The target is Pxo1-15, from Paenibacillus.

Target sequence: MWKTMKEKAAASPSKNSGDNIISQRSGGSATVREVFSVPKGGGHVKLCLKNHSDHPVKVSLTHIDSNKLYIESLVIAPHDTVTWNSNDQGFSDGLRSGDYILHWRGGDYKVDGETWGVAGSKPETSK

Starting minibinder sequence: EIYEYIEIFKNDIYFKLYISDNYMSLLFEINNKPYLDIQAFKKGKFYELYINEKFVKIISKKEAIKIFKKAKKEVLKIIKKLQ

Predicted complex (target, then binder):
């Protein structure tokens, strides 16, 4: 018997703001790949990445169309939250538009992560 | 856009399939151990195939879809046997 089944439930972000909202809960496996989109002109990105698990997790962020690696390996301690913003990382003109892979790696342990983020047209969005 | 999306999460089994024009991904794990991990990234008219995050070869769109659909069928058969 299936304990949890997720059909298209995590498909589309909300349309209730001028910025693109990223909201994901990631888990169930020691490796989880999540996809989100950065709209054209909306490359000022802030991500709040919470590790709900009792084990460290590594996160990477890749732009699909170019293979550009925006986060190579960000270690998040158990129960910790890390804030990543594109402007602080030297991407003052914003991230490239398109689809991104947010990749959680838990090693031998299940990932239990949560992402809250915004992709917007103004530098203040990434603060 | 997304052509196909499946996510199955059950105690010891994890299966996620994502097929779109620019990116295809299949991840199948049993007891937190990878059993199958394939990705394809669109580069112009062709796709770069990765297995276990290592580049393998360049393939056509038709070949990429064939690989992922065949892998999907095999994974679903295994999952059905485990139930």

All structures and outcomes here are computed, so every statement about binding is a prediction rather than a measurement.

Binder Glu7, in the first strand, packs against target Lys6 and forms a salt bridge with it. Does Glu7→Leu leave predicted affinity intact?

No, predicted affinity actually increases, and this design becomes the running best. Leu7 only grazes target Lys3 and Thr4, while binder Lys43 gains a hydrogen bond to the backbone of target Ile64. The salt bridge appears dispensable, perhaps because water competes well for exposed charges.

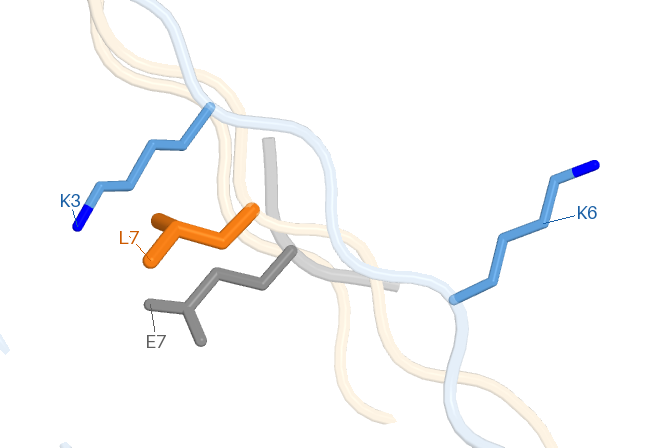
Glu7→Leu near target Lys3 and Lys6, with the old side chain gray, the new one orange and target residues blue. In every panel, a dashed line is a polar contact in that particular model; the text counts only contacts that most of the models share.

Binder Tyr14, in the second strand, rests on target Gly28 and Ser29. Binder Lys43, in the fourth, hydrogen-bonds to target Asn67 and the backbone of Ile64 and Asp65. Should I expect Tyr14→Trp with Lys43→His to change predicted binding?

Yes, for the worse, so neither mutation is kept. Trp14 retains the packing and adds target Val32 and a hydrogen bond to the Gly27 backbone, but His43 makes no lasting contact. Losing lysine's reach may outweigh the gains, though either mutation could be responsible.

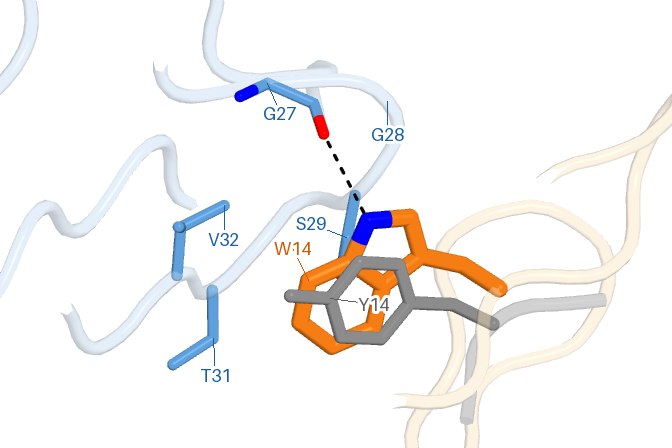
Tyr14→Trp beside target Gly27, Gly28, Ser29, Thr31 and Val32.

Binder Asn32 sits in a loop, touching target Ala30 and hydrogen-bonding to Lys110. Does Asn32→Ile make this a weaker binder in the prediction?

Yes, it is predicted to be far weaker and is dropped. No reliable binding arrangement emerges. Isoleucine's side chain cannot hydrogen-bond, and its branching may not suit a turn that asparagine adopts easily.

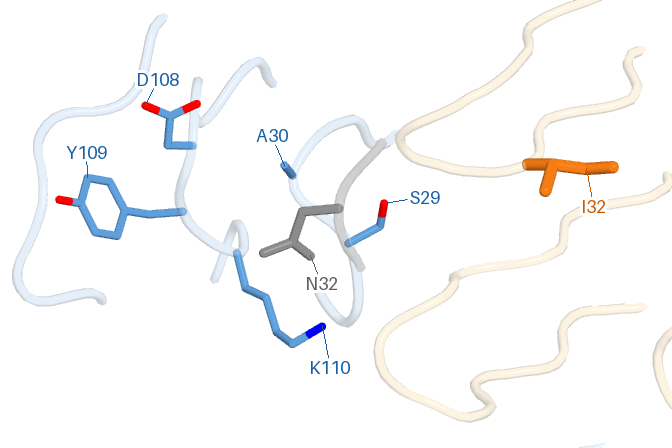
Asn32→Ile, laid onto the earlier pose, near target Ser29, Ala30, Asp108, Tyr109 and Lys110.

Binder Tyr14 lies against target Gly28 and Ser29. Does Tyr14→Phe preserve predicted affinity?

No, predicted affinity drops sharply, and tyrosine stays. Phe14 packs on the same residues, while binder Glu29 loses a hydrogen bond to target Thr31. The missing hydroxyl seems to matter, though the contacts do not show why.

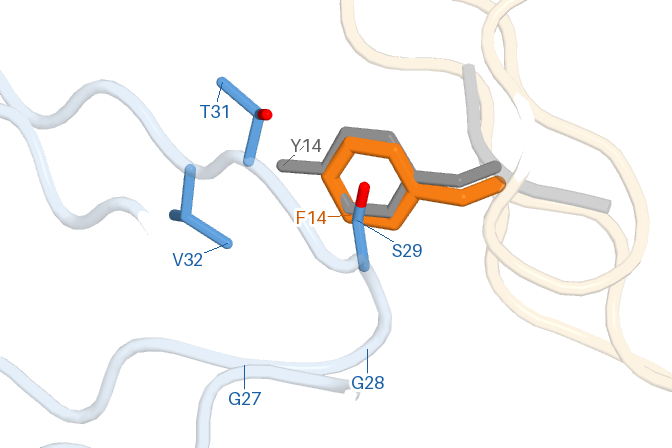
Tyr14→Phe beside target Gly27, Gly28, Ser29, Thr31 and Val32.

Binder Ile8, in the first strand, brushes target Lys3, and binder Asp37, in the fourth, forms a salt bridge with target Arg33. Should Ile8→Ala with Asp37→Glu leave modelled binding intact, or change it?

The pair changes it greatly for the worse in the model and is discarded. The binder cannot be placed with confidence. The longer glutamate might misposition the charge, or alanine might loosen the binder's own packing.

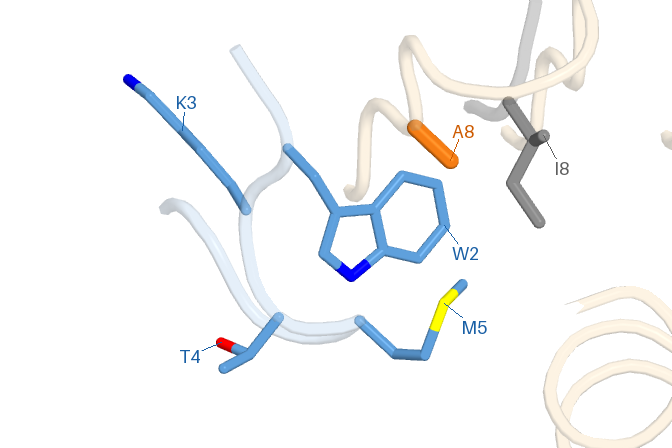
Ile8→Ala near target Trp2, Lys3, Thr4 and Met5.

Binder Phe9, in the first strand, packs against target Met1 and Gly28. Can you tell me whether Phe9→Leu weakens predicted binding?

It is predicted to be stronger, in fact, and this is the new running best. Leu9 keeps only the Gly28 contact, so a smaller side chain may fit more comfortably against this backbone. The bond from binder Glu29 to target Thr31 disappears here too, making it a poor explanation for the Tyr14→Phe result.

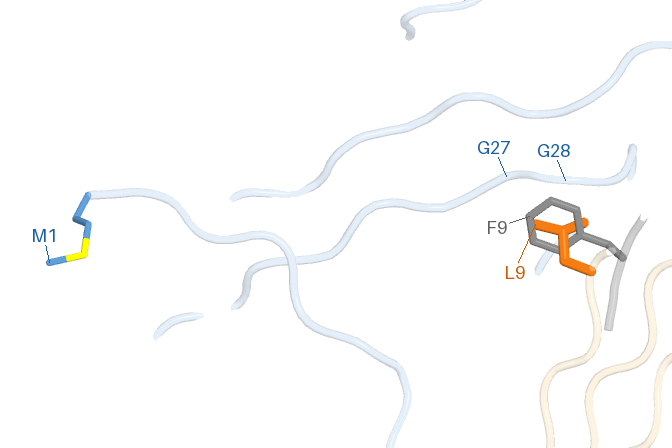
Phe9→Leu near target Met1, Gly27 and Gly28.

Binder Asn22, in a loop, hydrogen-bonds to target Asp65, while binder Leu26, in the third strand, hardly reaches target Arg33. Does predicted affinity survive Asn22→Leu with Leu26→Met?

No, it falls steeply in the prediction, and both are set aside. Leu22 merely skims target Ile64, Met26 stays marginal, and binder Asn32 loses its hydrogen bond to target Lys110. Depriving Asp65 of a partner is a plausible cause, though Met26 could contribute.

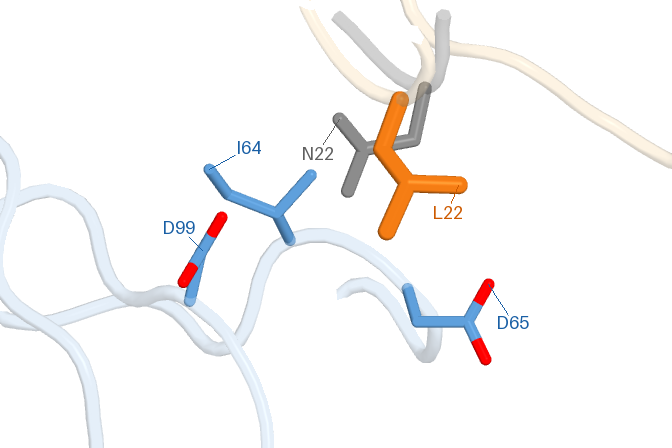
Asn22→Leu near target Ile64, Asp65 and Asp99.

Binder Lys33, in the fourth strand, has no consistent contact with the target. Should I expect Lys33→Phe to alter predicted binding?

No, predicted binding stays about the same, and the running best stands. Phe33 also finds no steady partner, although binder Asn32 gains a hydrogen bond to the backbone of target Asp108. An aromatic ring presumably offers little with nothing to pack against.

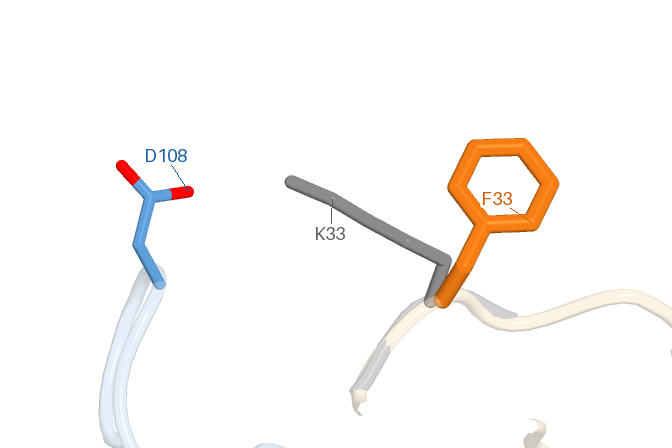
Lys33→Phe near target Asp108.

Binder Leu9 rests on target Gly28, and binder Ser25, in the third strand, hydrogen-bonds to target Arg33. Do Leu9→Gln and Ser25→Asp together make a weaker binder in the model?

The modelled binder is roughly equivalent, so neither is carried forward. Gln9 hydrogen-bonds to the backbone of target Gly27, and Asp25 forms a salt bridge with Arg33. The new contacts may simply repay the cost of shedding water, or one mutation may offset the other.

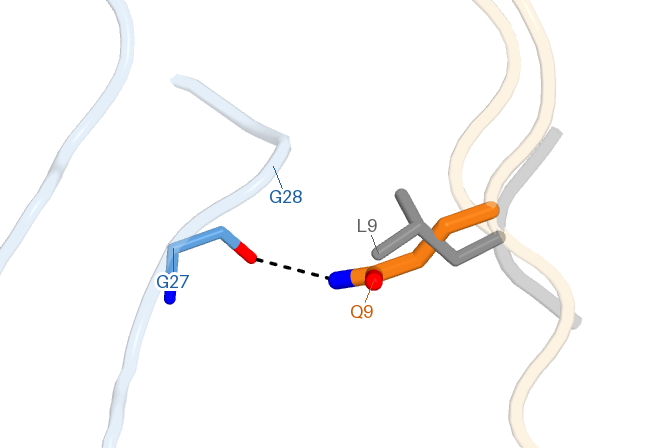
Leu9→Gln beside target Gly27 and Gly28.

Binder Asn22 hydrogen-bonds to target Asp65. Does Asn22→Asp leave predicted affinity intact?

No, predicted affinity plunges, and asparagine stays. No dependable pose is found. Aspartate has nearly the same shape but replaces a hydrogen-bond donor with a negative charge near target Asp65 and Asp99. Together with the Leu22 design, this suggests the position needs a donor.

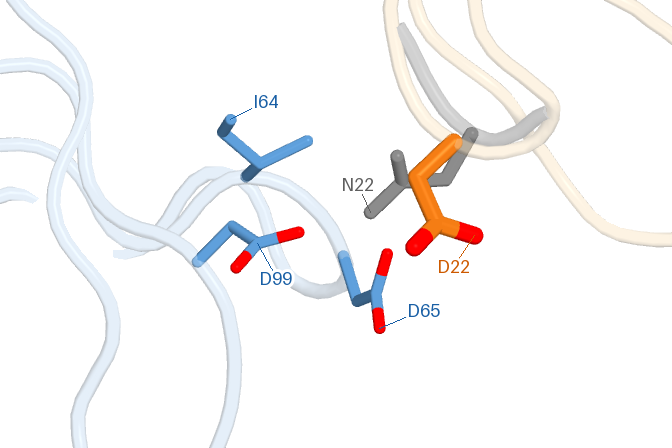
Asn22→Asp, laid onto the earlier pose, near target Ile64, Asp65 and Asp99.

Binder Leu27, in the third strand, packs on target Thr31 and Arg33, and binder Asp37 pairs with the same arginine. Should I expect Leu27→His with Asp37→Trp to preserve computed binding, or change it?

Expect a large change for the worse in computed binding, so the pair is not kept. The complex has no convincing arrangement. Tryptophan removes the charge that complements Arg33 and adds bulk, a likely problem, but this design alone cannot apportion the loss.

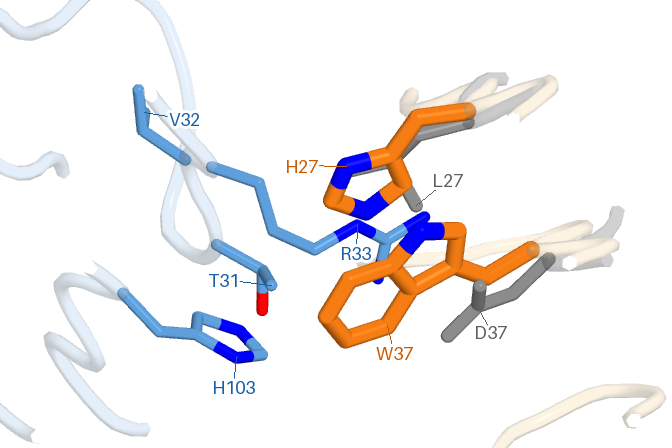
Leu27→His and Asp37→Trp, laid onto the earlier pose, near target Thr31, Val32, Arg33 and His103.

Binder Ile2, early in the first strand, makes only glancing contact with target Ala11. Would Ile2→Glu give a weaker predicted binder?

Yes, it is predicted to be weaker, and isoleucine stays. Glu2 holds no steady contact, while binder Lys10 and Gln83 come to rest on target Trp2. These contacts do not explain the decline, which might arise within the binder's own fold.

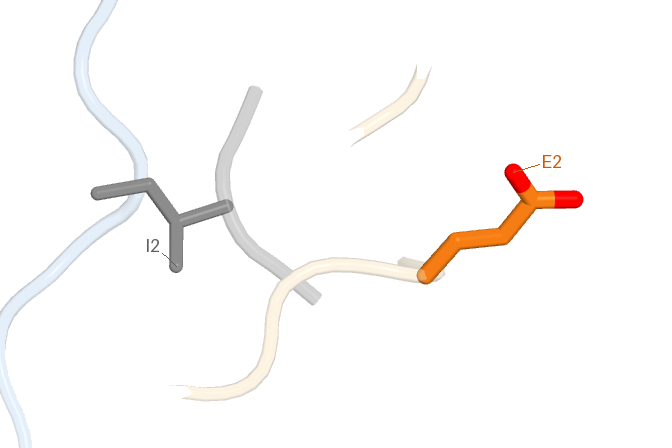
Ile2→Glu, with the old binder laid onto the new pose and no target residue close enough to draw.

Binder Leu9 packs on target Gly28. Does Leu9→Trp maintain predicted affinity?

No, predicted affinity drops, and leucine remains. Trp9 touches target Met5 and Gly27 as well as Gly28, but binder Asn32 loses its hydrogen bond to target Lys110. Since leucine also outperforms phenylalanine, large rings probably fit poorly here despite touching more of the target.

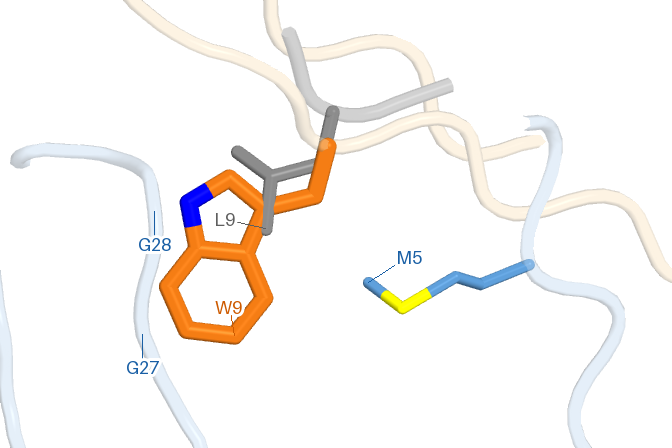
Leu9→Trp near target Met5, Gly27 and Gly28.

Binder Asp37 forms its salt bridge with target Arg33, and binder Glu48, in the fifth strand, just reaches target Asn67. Should Asp37→His with Glu48→Ser leave predicted binding as it is?

No, the prediction changes greatly for the worse, and both are dropped. Again the binder has no trustworthy placement. Glutamate, tryptophan and histidine at position 37 all accompany this result, which suggests that both aspartate's charge and its short length matter, although each comes with a second mutation.

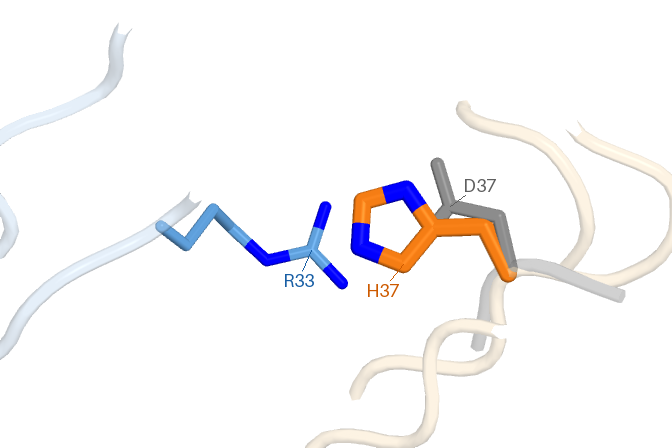
Asp37→His, laid onto the earlier pose, near target Arg33.

Binder Ile6, in the first strand, makes no lasting target contact, while binder Leu27 packs on target Thr31 and Arg33. I wonder, do Ile6→Leu and Leu27→His weaken predicted binding?

They strengthen it in the prediction, and the pair becomes the running best. Leu6 still has no steady partner, while His27 keeps the Thr31 packing and hydrogen-bonds to target Ser29. Binder Asp12 gains a salt bridge with target Lys110 as binder Asn32 loses its hydrogen bond there.

Histidine may suit these small polar target residues, though the gain cannot be assigned to either mutation alone. Its presence here also points to Trp37 as the likelier problem in the earlier pairing.

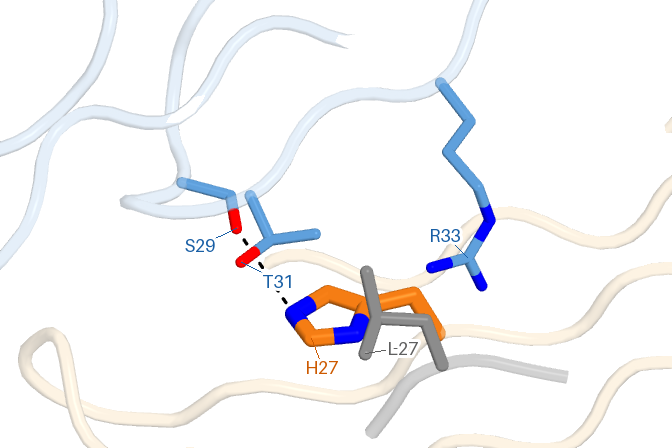
Leu27→His near target Ser29, Thr31 and Arg33.

Binder Tyr14 now packs against target Gly28, Ser29 and Val32. Does Tyr14→Asn leave modelled affinity intact?

No, modelled affinity falls a long way, and tyrosine is retained. Asn14 hydrogen-bonds to the Gly28 backbone and touches Ser29 but misses Val32. Binder Lys16 loses its bonds to target Glu34 and the Arg33 backbone, and binder Ser25 also lets go of Arg33. With tryptophan and phenylalanine faring poorly too, the site seems to favor tyrosine's particular combination of ring and hydroxyl.

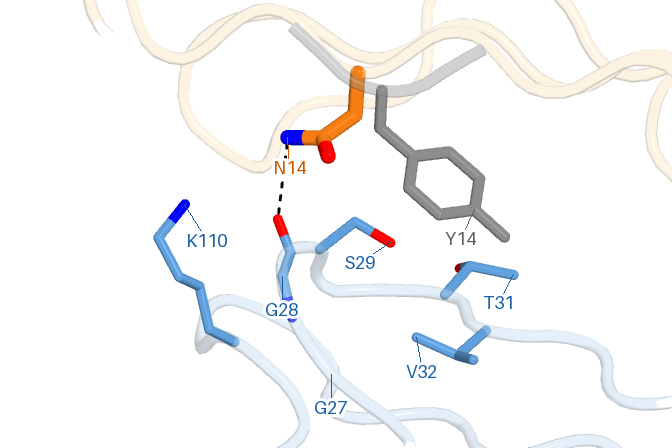
Tyr14→Asn near target Gly27, Gly28, Ser29, Thr31, Val32 and Lys110.

Binder Glu53, in a loop, forms a salt bridge with target Arg105. Should I expect Glu53→Gln to leave predicted binding intact, or change it?

Predicted binding changes much for the worse, and glutamate stays. Gln53 has no stable contact and the binder shifts, separating its Tyr14 from target Val32 and its Glu29 from the backbone of target Ala30. Because glutamine is similar in size, the charge probably anchors the pose.

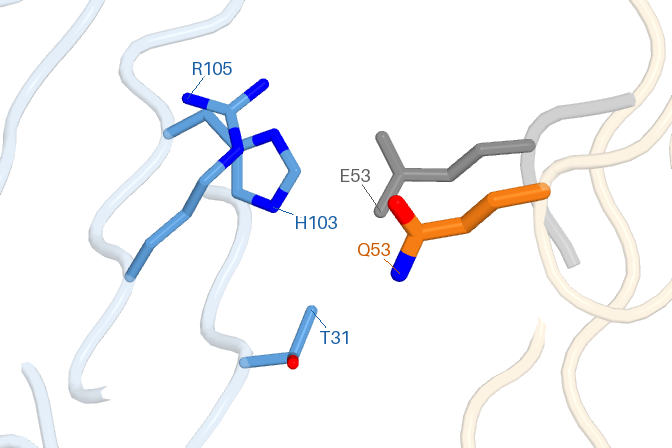
Glu53→Gln near target Thr31, His103 and Arg105.

The best design overall carries Ile6→Leu, Glu7→Leu, Phe9→Leu and Leu27→His. It is predicted to bind far better than the starting design, and its interface is modelled with confidence.

Final sequence: EIYEYLLILKNDIYFKLYISDNYMSLHFEINNKPYLDIQAFKKGKFYELYINEKFVKIISKKEAIKIFKKAKKEVLKIIKKLQ

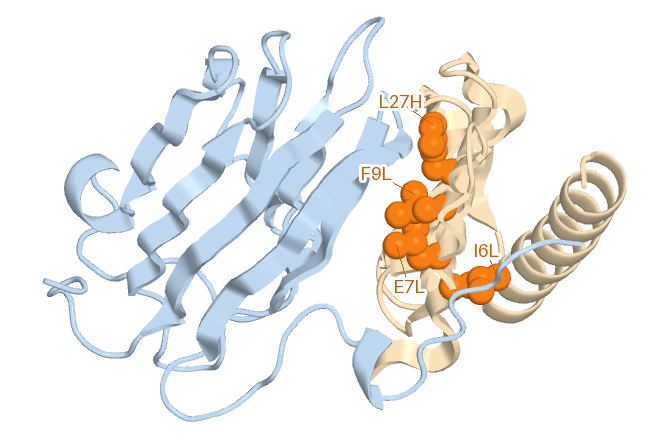
The final complex, with the target pale blue, the binder pale orange and side chains that differ from the start as orange spheres.

The predictions favor a binder that meets the target's arginines with acids: Glu53 for target Arg105 and, with less direct evidence, Asp37 for target Arg33. Target Asp65 and Asp99 call for a hydrogen-bond donor such as binder Asn22. Along target Gly28 to Val32, the favored binder residues are Tyr14, a modest side chain such as Leu9, and His27, whose gain comes together with Leu6. Asparagine is preferred to isoleucine at binder position 32, and leucine to glutamate at position 7.

Binder Tyr18, Tyr23 and Phe41 cover the hydrophobic patch of target Val35, Ile64 and Ile101, while binder Lys16 pairs with target Glu34 and binder Glu29 bonds to target Ser29 and Ala30. None of these binder residues is mutated here, so their roles rest on the modelled structure alone.

The predictions argue against neutralizing binder Glu53, replacing Asp37 or Tyr14, or putting an acid at position 22 or 2. They also disfavor large rings at binder position 9, where extra contacts come with weaker predicted binding.